Side-chain choices for a nanobody against a Macrococcus CPCC protein

How does a binder fit a surface where aromatic rings lie among acidic side chains? Rings offer nonpolar area to cover, while carboxylates are costly to take out of water unless they gain a polar partner. This site on the cysteine-rich CPCC domain-containing protein from Macrococcus presents both, mostly on strands and loops.

Target sequence: MYQCLVCGFSFLEEQPYDKDYVGSFEICGCCGFQYGYDDYDRPDINYKQLSKEEAVMLSHKIYREEWRQQGFPVFDPSLFDKRDLLNCCLSVVSMNEHLKKRGLL

Starting nanobody: QVQLVESGGGLVQAGGSLRLSCAASGRTSGIYIMGWYRQAPGKQRELVAAINEYGIAKYGDFVKGRFTISRGNAKNTVYLQMNSLSVEDTAVYYCAAADSSYRGRRALGPDGMSYWGQGTQVTVSS

Here is the predicted structure of the unmutated complex.
Amino acid sequence: MYQCLVCGFSFLEEQPYDKDYVGSFEICGCCGFQYGYDDYDRPDINYKQLSKEEAVMLSHKIYREEWRQQGFPVFDPSLFDKRDLLNCCLSVVSMNEHLKKRGLL
Amino acid sequence: QVQLVESGGGLVQAGGSLRLSCAASGRTSGIYIMGWYRQAPGKQRELVAAINEYGIAKYGDFVKGRFTISRGNAKNTVYLQMNSLSVEDTAVYYCAAADSSYRGRRALGPDGMSYWGQGTQVTVSS
């Protein structure tokens, strides 16, 4: 299992990117980020001015903030204990702490 | 409601080339990934190449540089240009497509594809 670069949980079965930053096309079961898809064609990223690494890292940051503003909805609730979810969302307090500990917030 | 029809398979000499085509018909507006898989005798089905609606392609490790996936102008067609073929490339090649209205976590895994073609045989002779 590999750590998701957006949410910090280790629900990925494949490495997120190869050496050329081509995404796996896998969807993180927690945050719903799809590698090779949600990191591409974003209107708020200037892909012509950034390296591949810089562009994907910026896409992760933007998606994470969007995910946080939505209250941390979970893509695959079956990965979590129902008691840890409210309306298919993770706890805002717990997730802000989780992200801060990992340098993602 | 989506049908995938492959064409272009056949017999080819080692070192030769083939171009496979796959046309999608029916309710195709939800298709966001199309690709090619192959299954050789005694082996599991494996990814050859996939391409998303943005033209970003991913290849199986074994086909680097020899095969190229591309999309047709109509966006409902994908091609697989297969060069420098060897006997190890002999397999049934399947077209597959993923629908954005149903997204499995592993879009390129066997359970992530929503539609499959019937397959086309590629046989490489020495």

Numbering runs sequentially along each chain and follows no antibody scheme, and CDR1, CDR2 and CDR3 are the nanobody's binding loops. All structures and outcomes here are computed, with nothing measured in a lab. Each variant makes one edit to the working design, the best so far, and is compared with it.

What does Arg103Gln do in the binder's CDR3?

Result: Predicted binding is weaker, and arginine stays. Arg103 lies against target Ile27 and hydrogen-bonds to target Gln34. Glutamine is shorter and uncharged, so reach or charge may matter, but the variant cannot be placed reliably enough to tell.

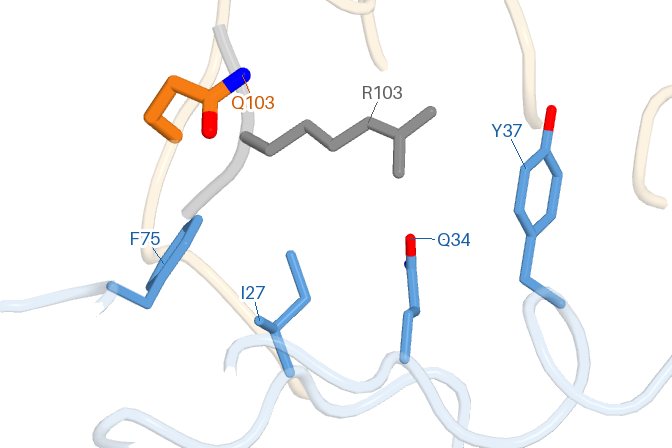
Arg103Gln overlaid on the earlier design's pose, with the old side chain in gray, the new in orange, and target Ile27, Gln34, Tyr37 and Phe75 in blue. Here and below, any dashes link polar atoms that lie close in one sampled model; the discussion ignores those that don't recur across predictions.

How does Tyr54Leu fare in CDR2?

Result: The edit is expected to enhance affinity and joins the working design. Leucine touches the same target residues as tyrosine: Tyr37, Tyr40 and Asp41. Elsewhere, binder Lys58 gains contact with target Phe25 and binder Arg105 forms a salt bridge with target Asp76, while binder Tyr32 leaves target Tyr37. The smaller side chain may let the whole interface settle differently.

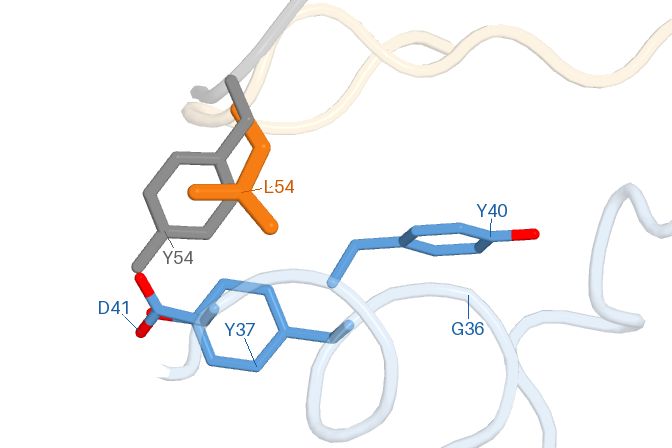
Tyr54Leu beside target Gly36, Tyr37, Tyr40 and Asp41.

What follows from Ile33Trp in CDR1?

Result: This variant is expected to be a much weaker binder and is set aside. Ile33 rests on Phe25, in a target strand. With tryptophan the complex has no dependable arrangement, perhaps because the double ring needs more room than this spot allows.

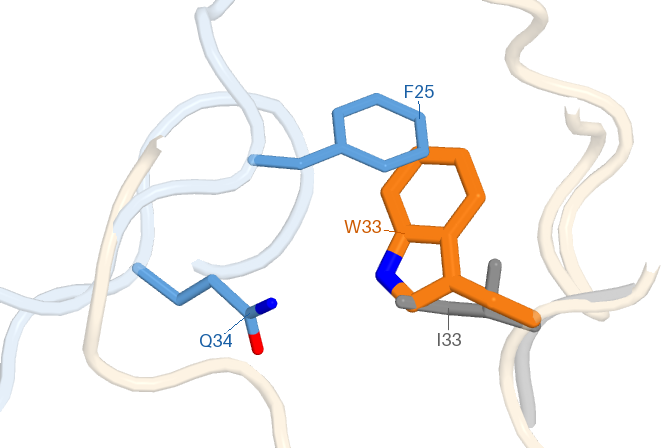
Ile33Trp laid onto the earlier design's pose, with target Phe25 and Gln34.

What happens with Arg103Pro?

Result: Predicted binding is far weaker, so Arg103 remains. It is unclear what becomes of the contacts with target Ile27 and Gln34, since the variant's placement is uncertain. Proline lacks arginine's length and charge, and its restricted backbone may also reshape CDR3.

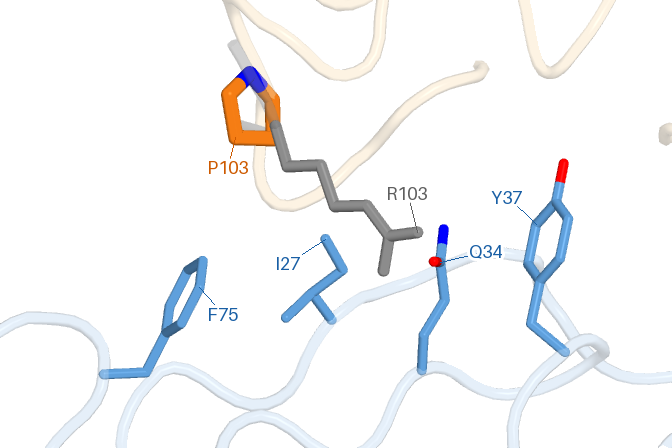
Arg103Pro near target Ile27, Gln34, Tyr37 and Phe75.

How does the design respond to Arg105Phe, further along CDR3?

Result: The edit is expected to reduce affinity greatly and is dropped. Arg105 makes a backbone-to-backbone hydrogen bond with target Ile27, lies against target Gly29, Phe75 and Leu79, and pairs its charge with target Asp76. Phenylalanine yields no trustworthy model of the complex. A rigid, neutral ring is probably a poor substitute for a flexible cation beside that carboxylate.

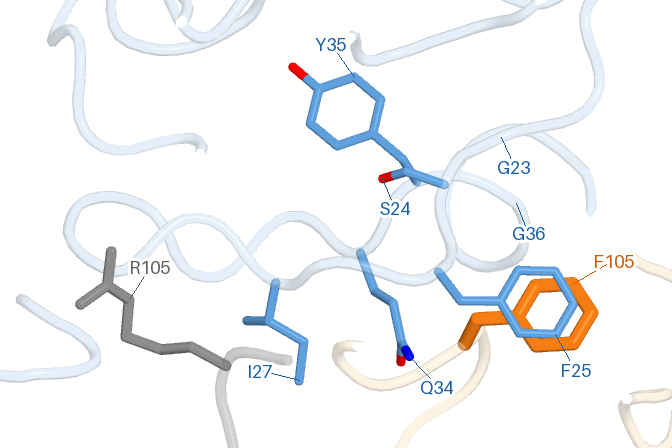
Arg105Phe superimposed on the earlier design's pose, with target residues including Phe25, Ile27, Gln34 and Tyr35.

What is the effect of Arg103His?

Result: A much weaker binder is expected, and the working design is unchanged. Arginine reaches target Ile27 and Gln34, whereas histidine's contacts cannot be assigned with confidence. Like glutamine and proline, histidine is shorter and largely neutral, which suggests that this position favors length, positive charge or both.

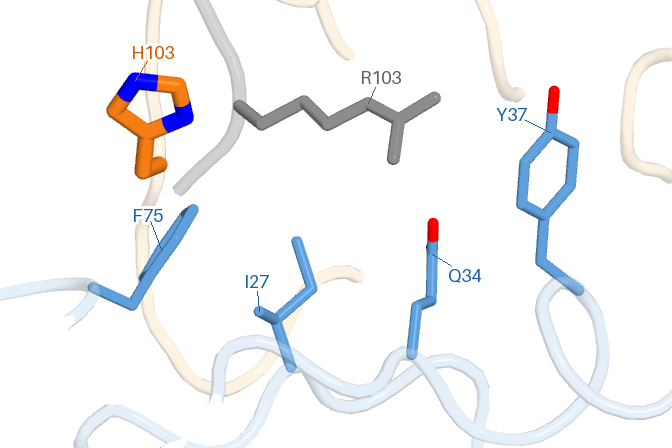
Arg103His with target Ile27, Gln34, Tyr37 and Phe75.

What does Glu53Asp do in CDR2?

Result: Predicted binding is stronger, and Asp53 is carried forward with Leu54. Both acids touch target Tyr37 and hydrogen-bond to it, but aspartate is shorter by one methylene, which may draw the neighboring loops closer. Binder Tyr32 gains packing against target Gln34 and Tyr37, and binder Asn52 also meets that ring. Binder Arg103 loses its hydrogen bond to target Gln34, so that bond alone is unlikely to explain the preference for arginine.

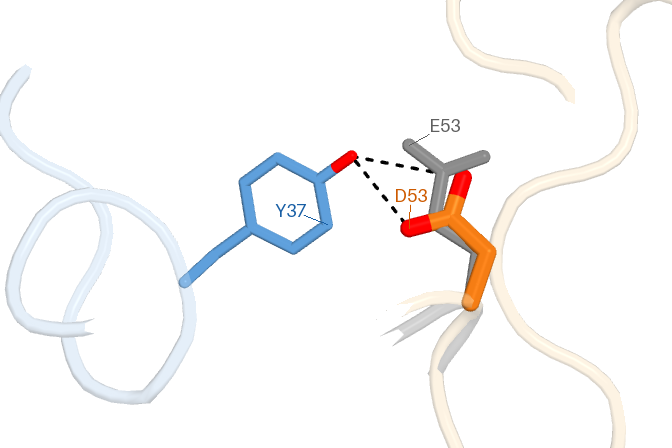
Glu53Asp next to target Tyr37.

How does Leu54Pro compare with the working design?

Result: It is expected to reduce affinity sharply, so leucine is kept. Leu54 sits against target Tyr37, Tyr40 and Asp41, while the proline variant finds no convincing position on the target. Proline has less reach and no backbone NH, and it may distort this part of CDR2.

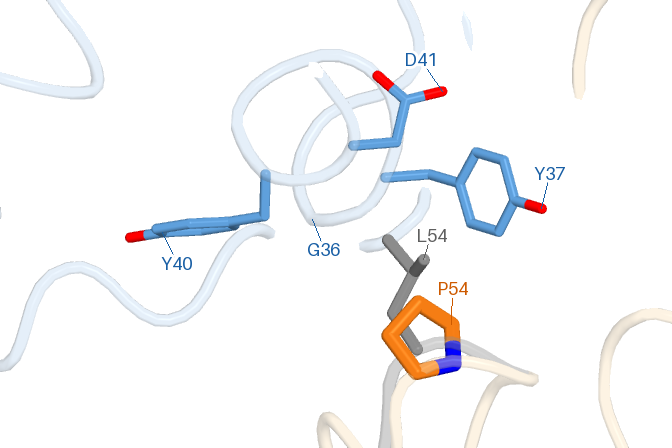
Leu54Pro overlaid on the earlier design's pose, with target Gly36, Tyr37, Tyr40 and Asp41.

What comes of Gly104Ser, between two CDR3 arginines?

Result: The variant is expected to be a stronger binder, and Ser104 joins Asp53 and Leu54 in the working design. Glycine and serine both only graze target Ile27, so the contacts do not explain the gain. One possibility is that serine, with less backbone freedom, steadies the loop.

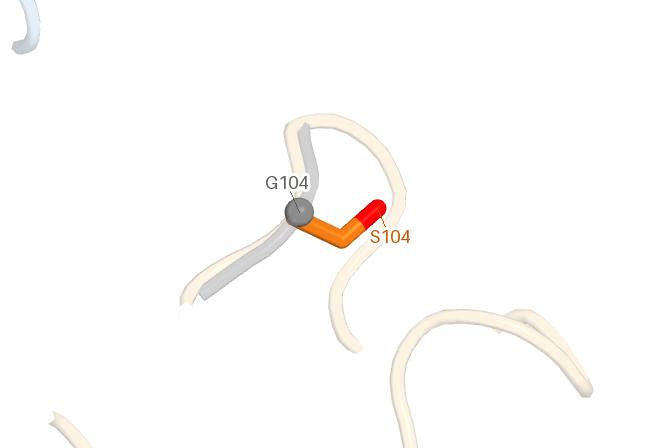
Gly104Ser, with no target residue near enough to be drawn.

What happens with Asp53Tyr?

Result: Predicted binding is much weaker, and aspartate stays. Tyrosine still touches target Tyr37, but it now reaches target Asp41 and hydrogen-bonds there instead. Although binder Arg103 regains its bond to target Gln34, binder Asn52 and Leu54 come off target Tyr37, and binder Lys58 comes off target Phe25. The large ring seems to make its contacts at its neighbors' expense.

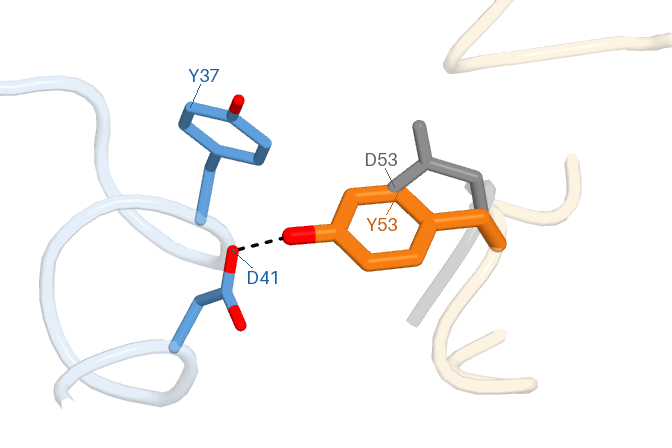
Asp53Tyr beside target Tyr37 and Asp41.

How does Leu108Phe fare in CDR3?

Result: This edit is expected to reduce affinity substantially and is not kept. Leucine rests on target Phe25. Phenylalanine holds that contact and extends to target Glu14 and Glu26, while binder Ile56 loses its own contact with target Phe25. The ring may crowd this patch, or shield the two acids from water without offering a hydrogen bond.

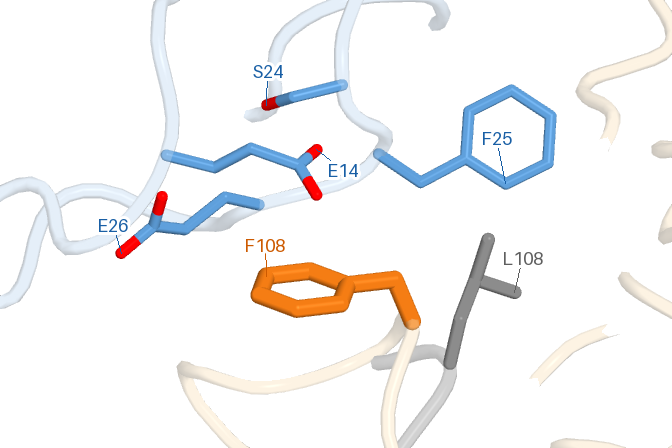
Leu108Phe among target Glu14, Ser24, Phe25 and Glu26.

What is the effect of Arg105Lys?

Result: A weaker binder is expected, so arginine is retained. Lysine preserves the backbone bond to target Ile27 and the contact with target Gly29. It leaves target Phe75, Asp76 and Leu79, however, forming a salt bridge with target Glu26 and touching target Phe11, whose backbone it hydrogen-bonds. Charge alone appears insufficient, and arginine's broad, flat tip may suit the patch around target Asp76 better.

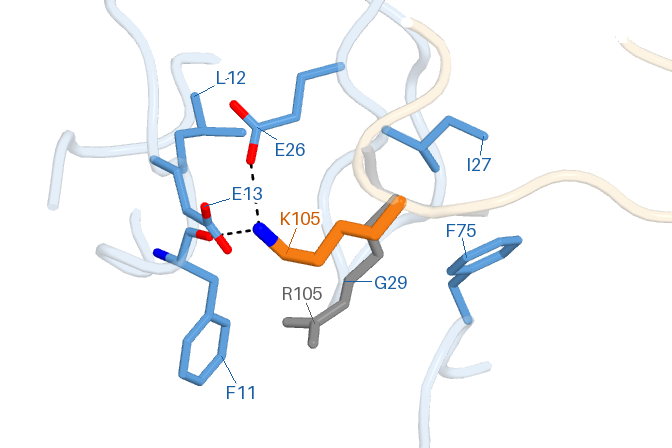
Arg105Lys with target residues including Phe11, Glu26, Ile27, Gly29 and Phe75.

What does Arg106Ser do at the next CDR3 position?

Result: Predicted binding is about the same, and the working design keeps Arg106. Arginine lies against target Glu13 and forms a salt bridge with it, while serine makes no lasting contact. That ion pair apparently adds little, perhaps because water serves both charges nearly as well.

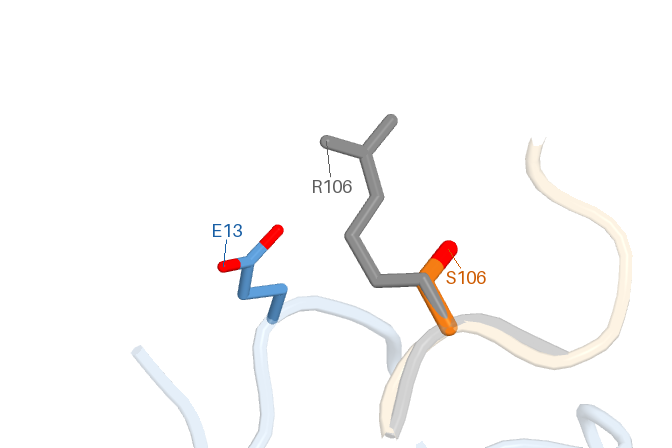
Arg106Ser near target Glu13.

How does the design respond to Leu108Met?

Result: Predicted binding is far weaker, and leucine remains. Methionine also touches target Phe25, but the salt bridge between binder Arg105 and target Asp76 disappears. Taken with the phenylalanine variant, this suggests that being nonpolar is not enough here and that leucine's compact, branched shape helps position other residues.

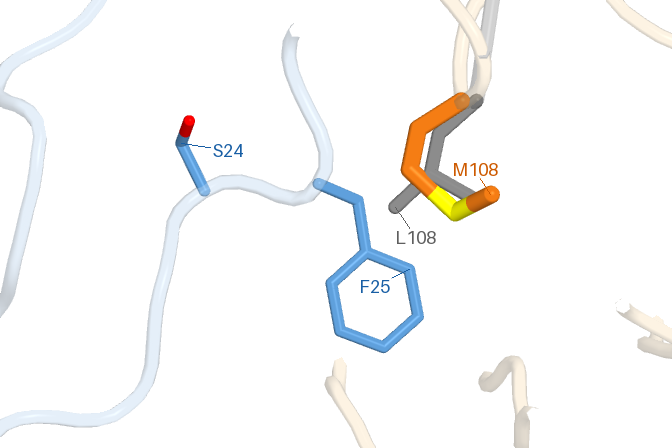
Leu108Met beside target Ser24 and Phe25.

What follows from Ala107Leu in CDR3?

Result: The edit is expected to reduce affinity greatly, so alanine stays. Either residue only brushes target Phe25 and Gln34, which leaves the loss unexplained by contacts. The larger side chain might disturb the shape of CDR3.

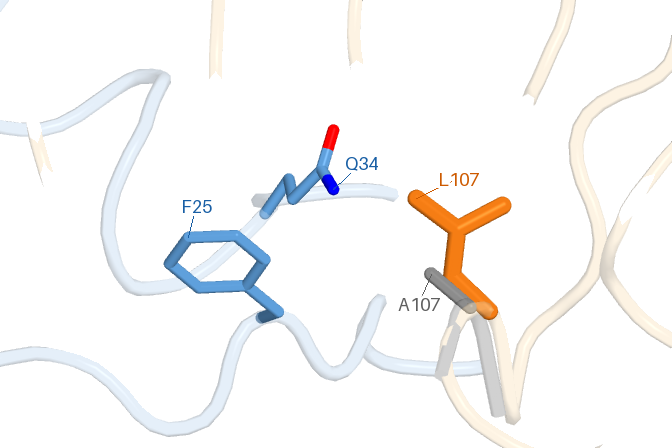
Ala107Leu with target Phe25 and Gln34.

What comes of Tyr32His in CDR1?

Result: This variant is expected to be a weaker binder and is set aside. Tyrosine hydrogen-bonds to target Gln34 and lies against both it and target Tyr37. Histidine holds no consistent contact, and binder Asn52 also loses touch with target Tyr37. The smaller ring probably cannot span the same gap.

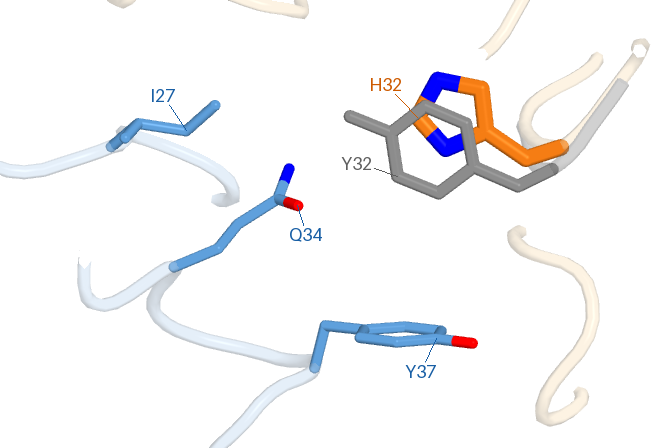
Tyr32His near target Ile27, Gln34 and Tyr37.

How does Leu54Phe fare?

Result: Predicted binding is much weaker, and Leu54 is kept. Phenylalanine meets target Tyr37, Tyr40 and Asp41, as leucine does, but the adjacent binder Asp53 loses both its hydrogen bond and its packing with target Tyr37. The added bulk seems to push that neighbor away from its partner.

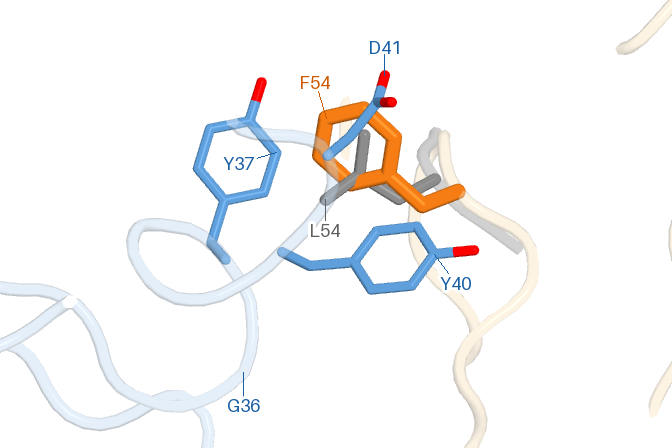
Leu54Phe among target Gly36, Tyr37, Tyr40 and Asp41.

What happens with Leu54Trp?

Result: A far weaker binder is expected, and the edit is dropped. Tryptophan keeps leucine's partners and adds a hydrogen bond to the backbone of target Tyr37, yet binder Asp53 again loses its hold on that residue. Tyrosine, phenylalanine and tryptophan all rank below leucine, consistent with a space poorly shaped for aromatic rings.

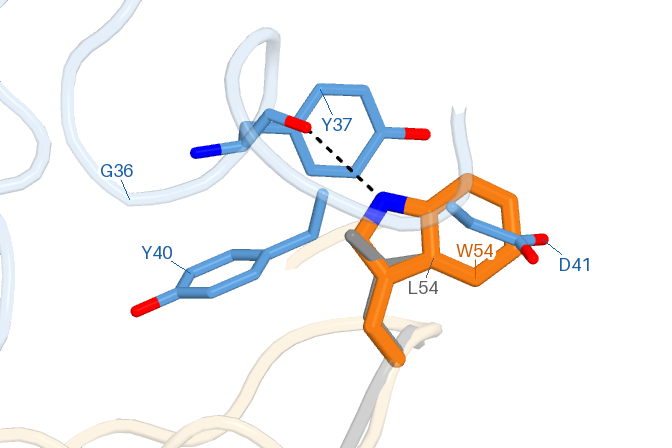
Leu54Trp with target Gly36, Tyr37, Tyr40 and Asp41.

What is the effect of Arg106His?

Result: Expected affinity is essentially unchanged, so Arg106 stays. Histidine still touches target Glu13, with a hydrogen bond in place of the salt bridge. As with serine, the outcome suggests that this position does not depend on a positive charge.

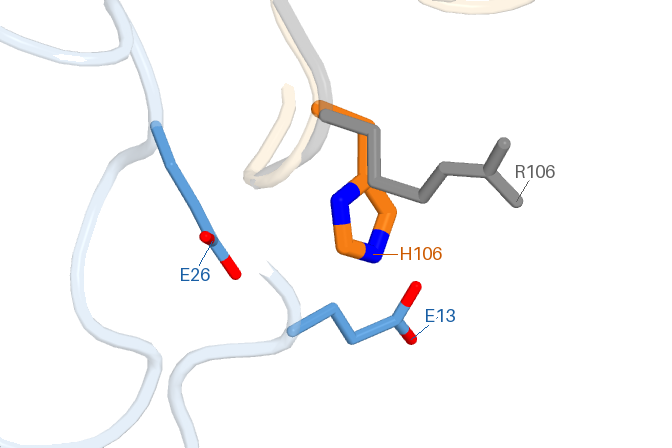
Arg106His next to target Glu13.

The best design overall carries Glu53Asp, Tyr54Leu and Gly104Ser. It is expected to be a far stronger binder than the starting nanobody, and its interface is modelled with confidence.

Final sequence: QVQLVESGGGLVQAGGSLRLSCAASGRTSGIYIMGWYRQAPGKQRELVAAINDLGIAKYGDFVKGRFTISRGNAKNTVYLQMNSLSVEDTAVYYCAAADSSYRSRRALGPDGMSYWGQGTQVTVSS

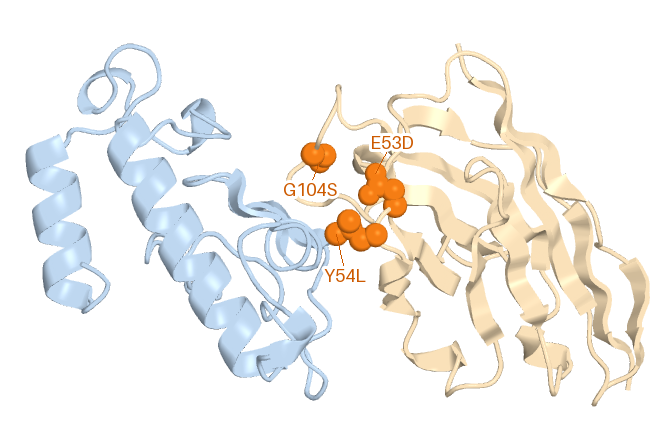
The whole final complex, with the target in pale blue, the binder in pale orange and the side chains that differ from the start as orange spheres.

What does this target want from a binder?

The predictions favor compact side chains against the target's rings. On the target loop bearing Tyr37 and Tyr40, that means a short hydrogen-bond acceptor, Asp53, beside a branched aliphatic residue, Leu54. Binder Asn52 supports them by bonding to the backbone of target Gly36, and binder Tyr32 supplies a ring long enough to reach target Gln34 and Tyr37. Target Phe25 is covered by binder Ile33, Asn52, Ile56, Leu108 and Lys58, the last also pairing with target Glu14.

In the binder's CDR3, the predictions favor arginine at 103, against target Ile27 and Phe75, and at 105, where it combines a backbone bond to target Ile27 with a salt bridge to target Asp76. They prefer serine to glycine at 104 and alanine to leucine at 107, although neither position makes much contact. Position 106 accepts arginine, serine or histidine about equally.

They argue against aromatic bulk at binder positions 33, 53, 54 and 108, methionine at 108, proline at 54 or 103, and the tested replacements for Tyr32, Arg103 and Arg105. In these models, a new contact is a poor bargain when it costs neighboring residues their fit against target Phe25 or Tyr37.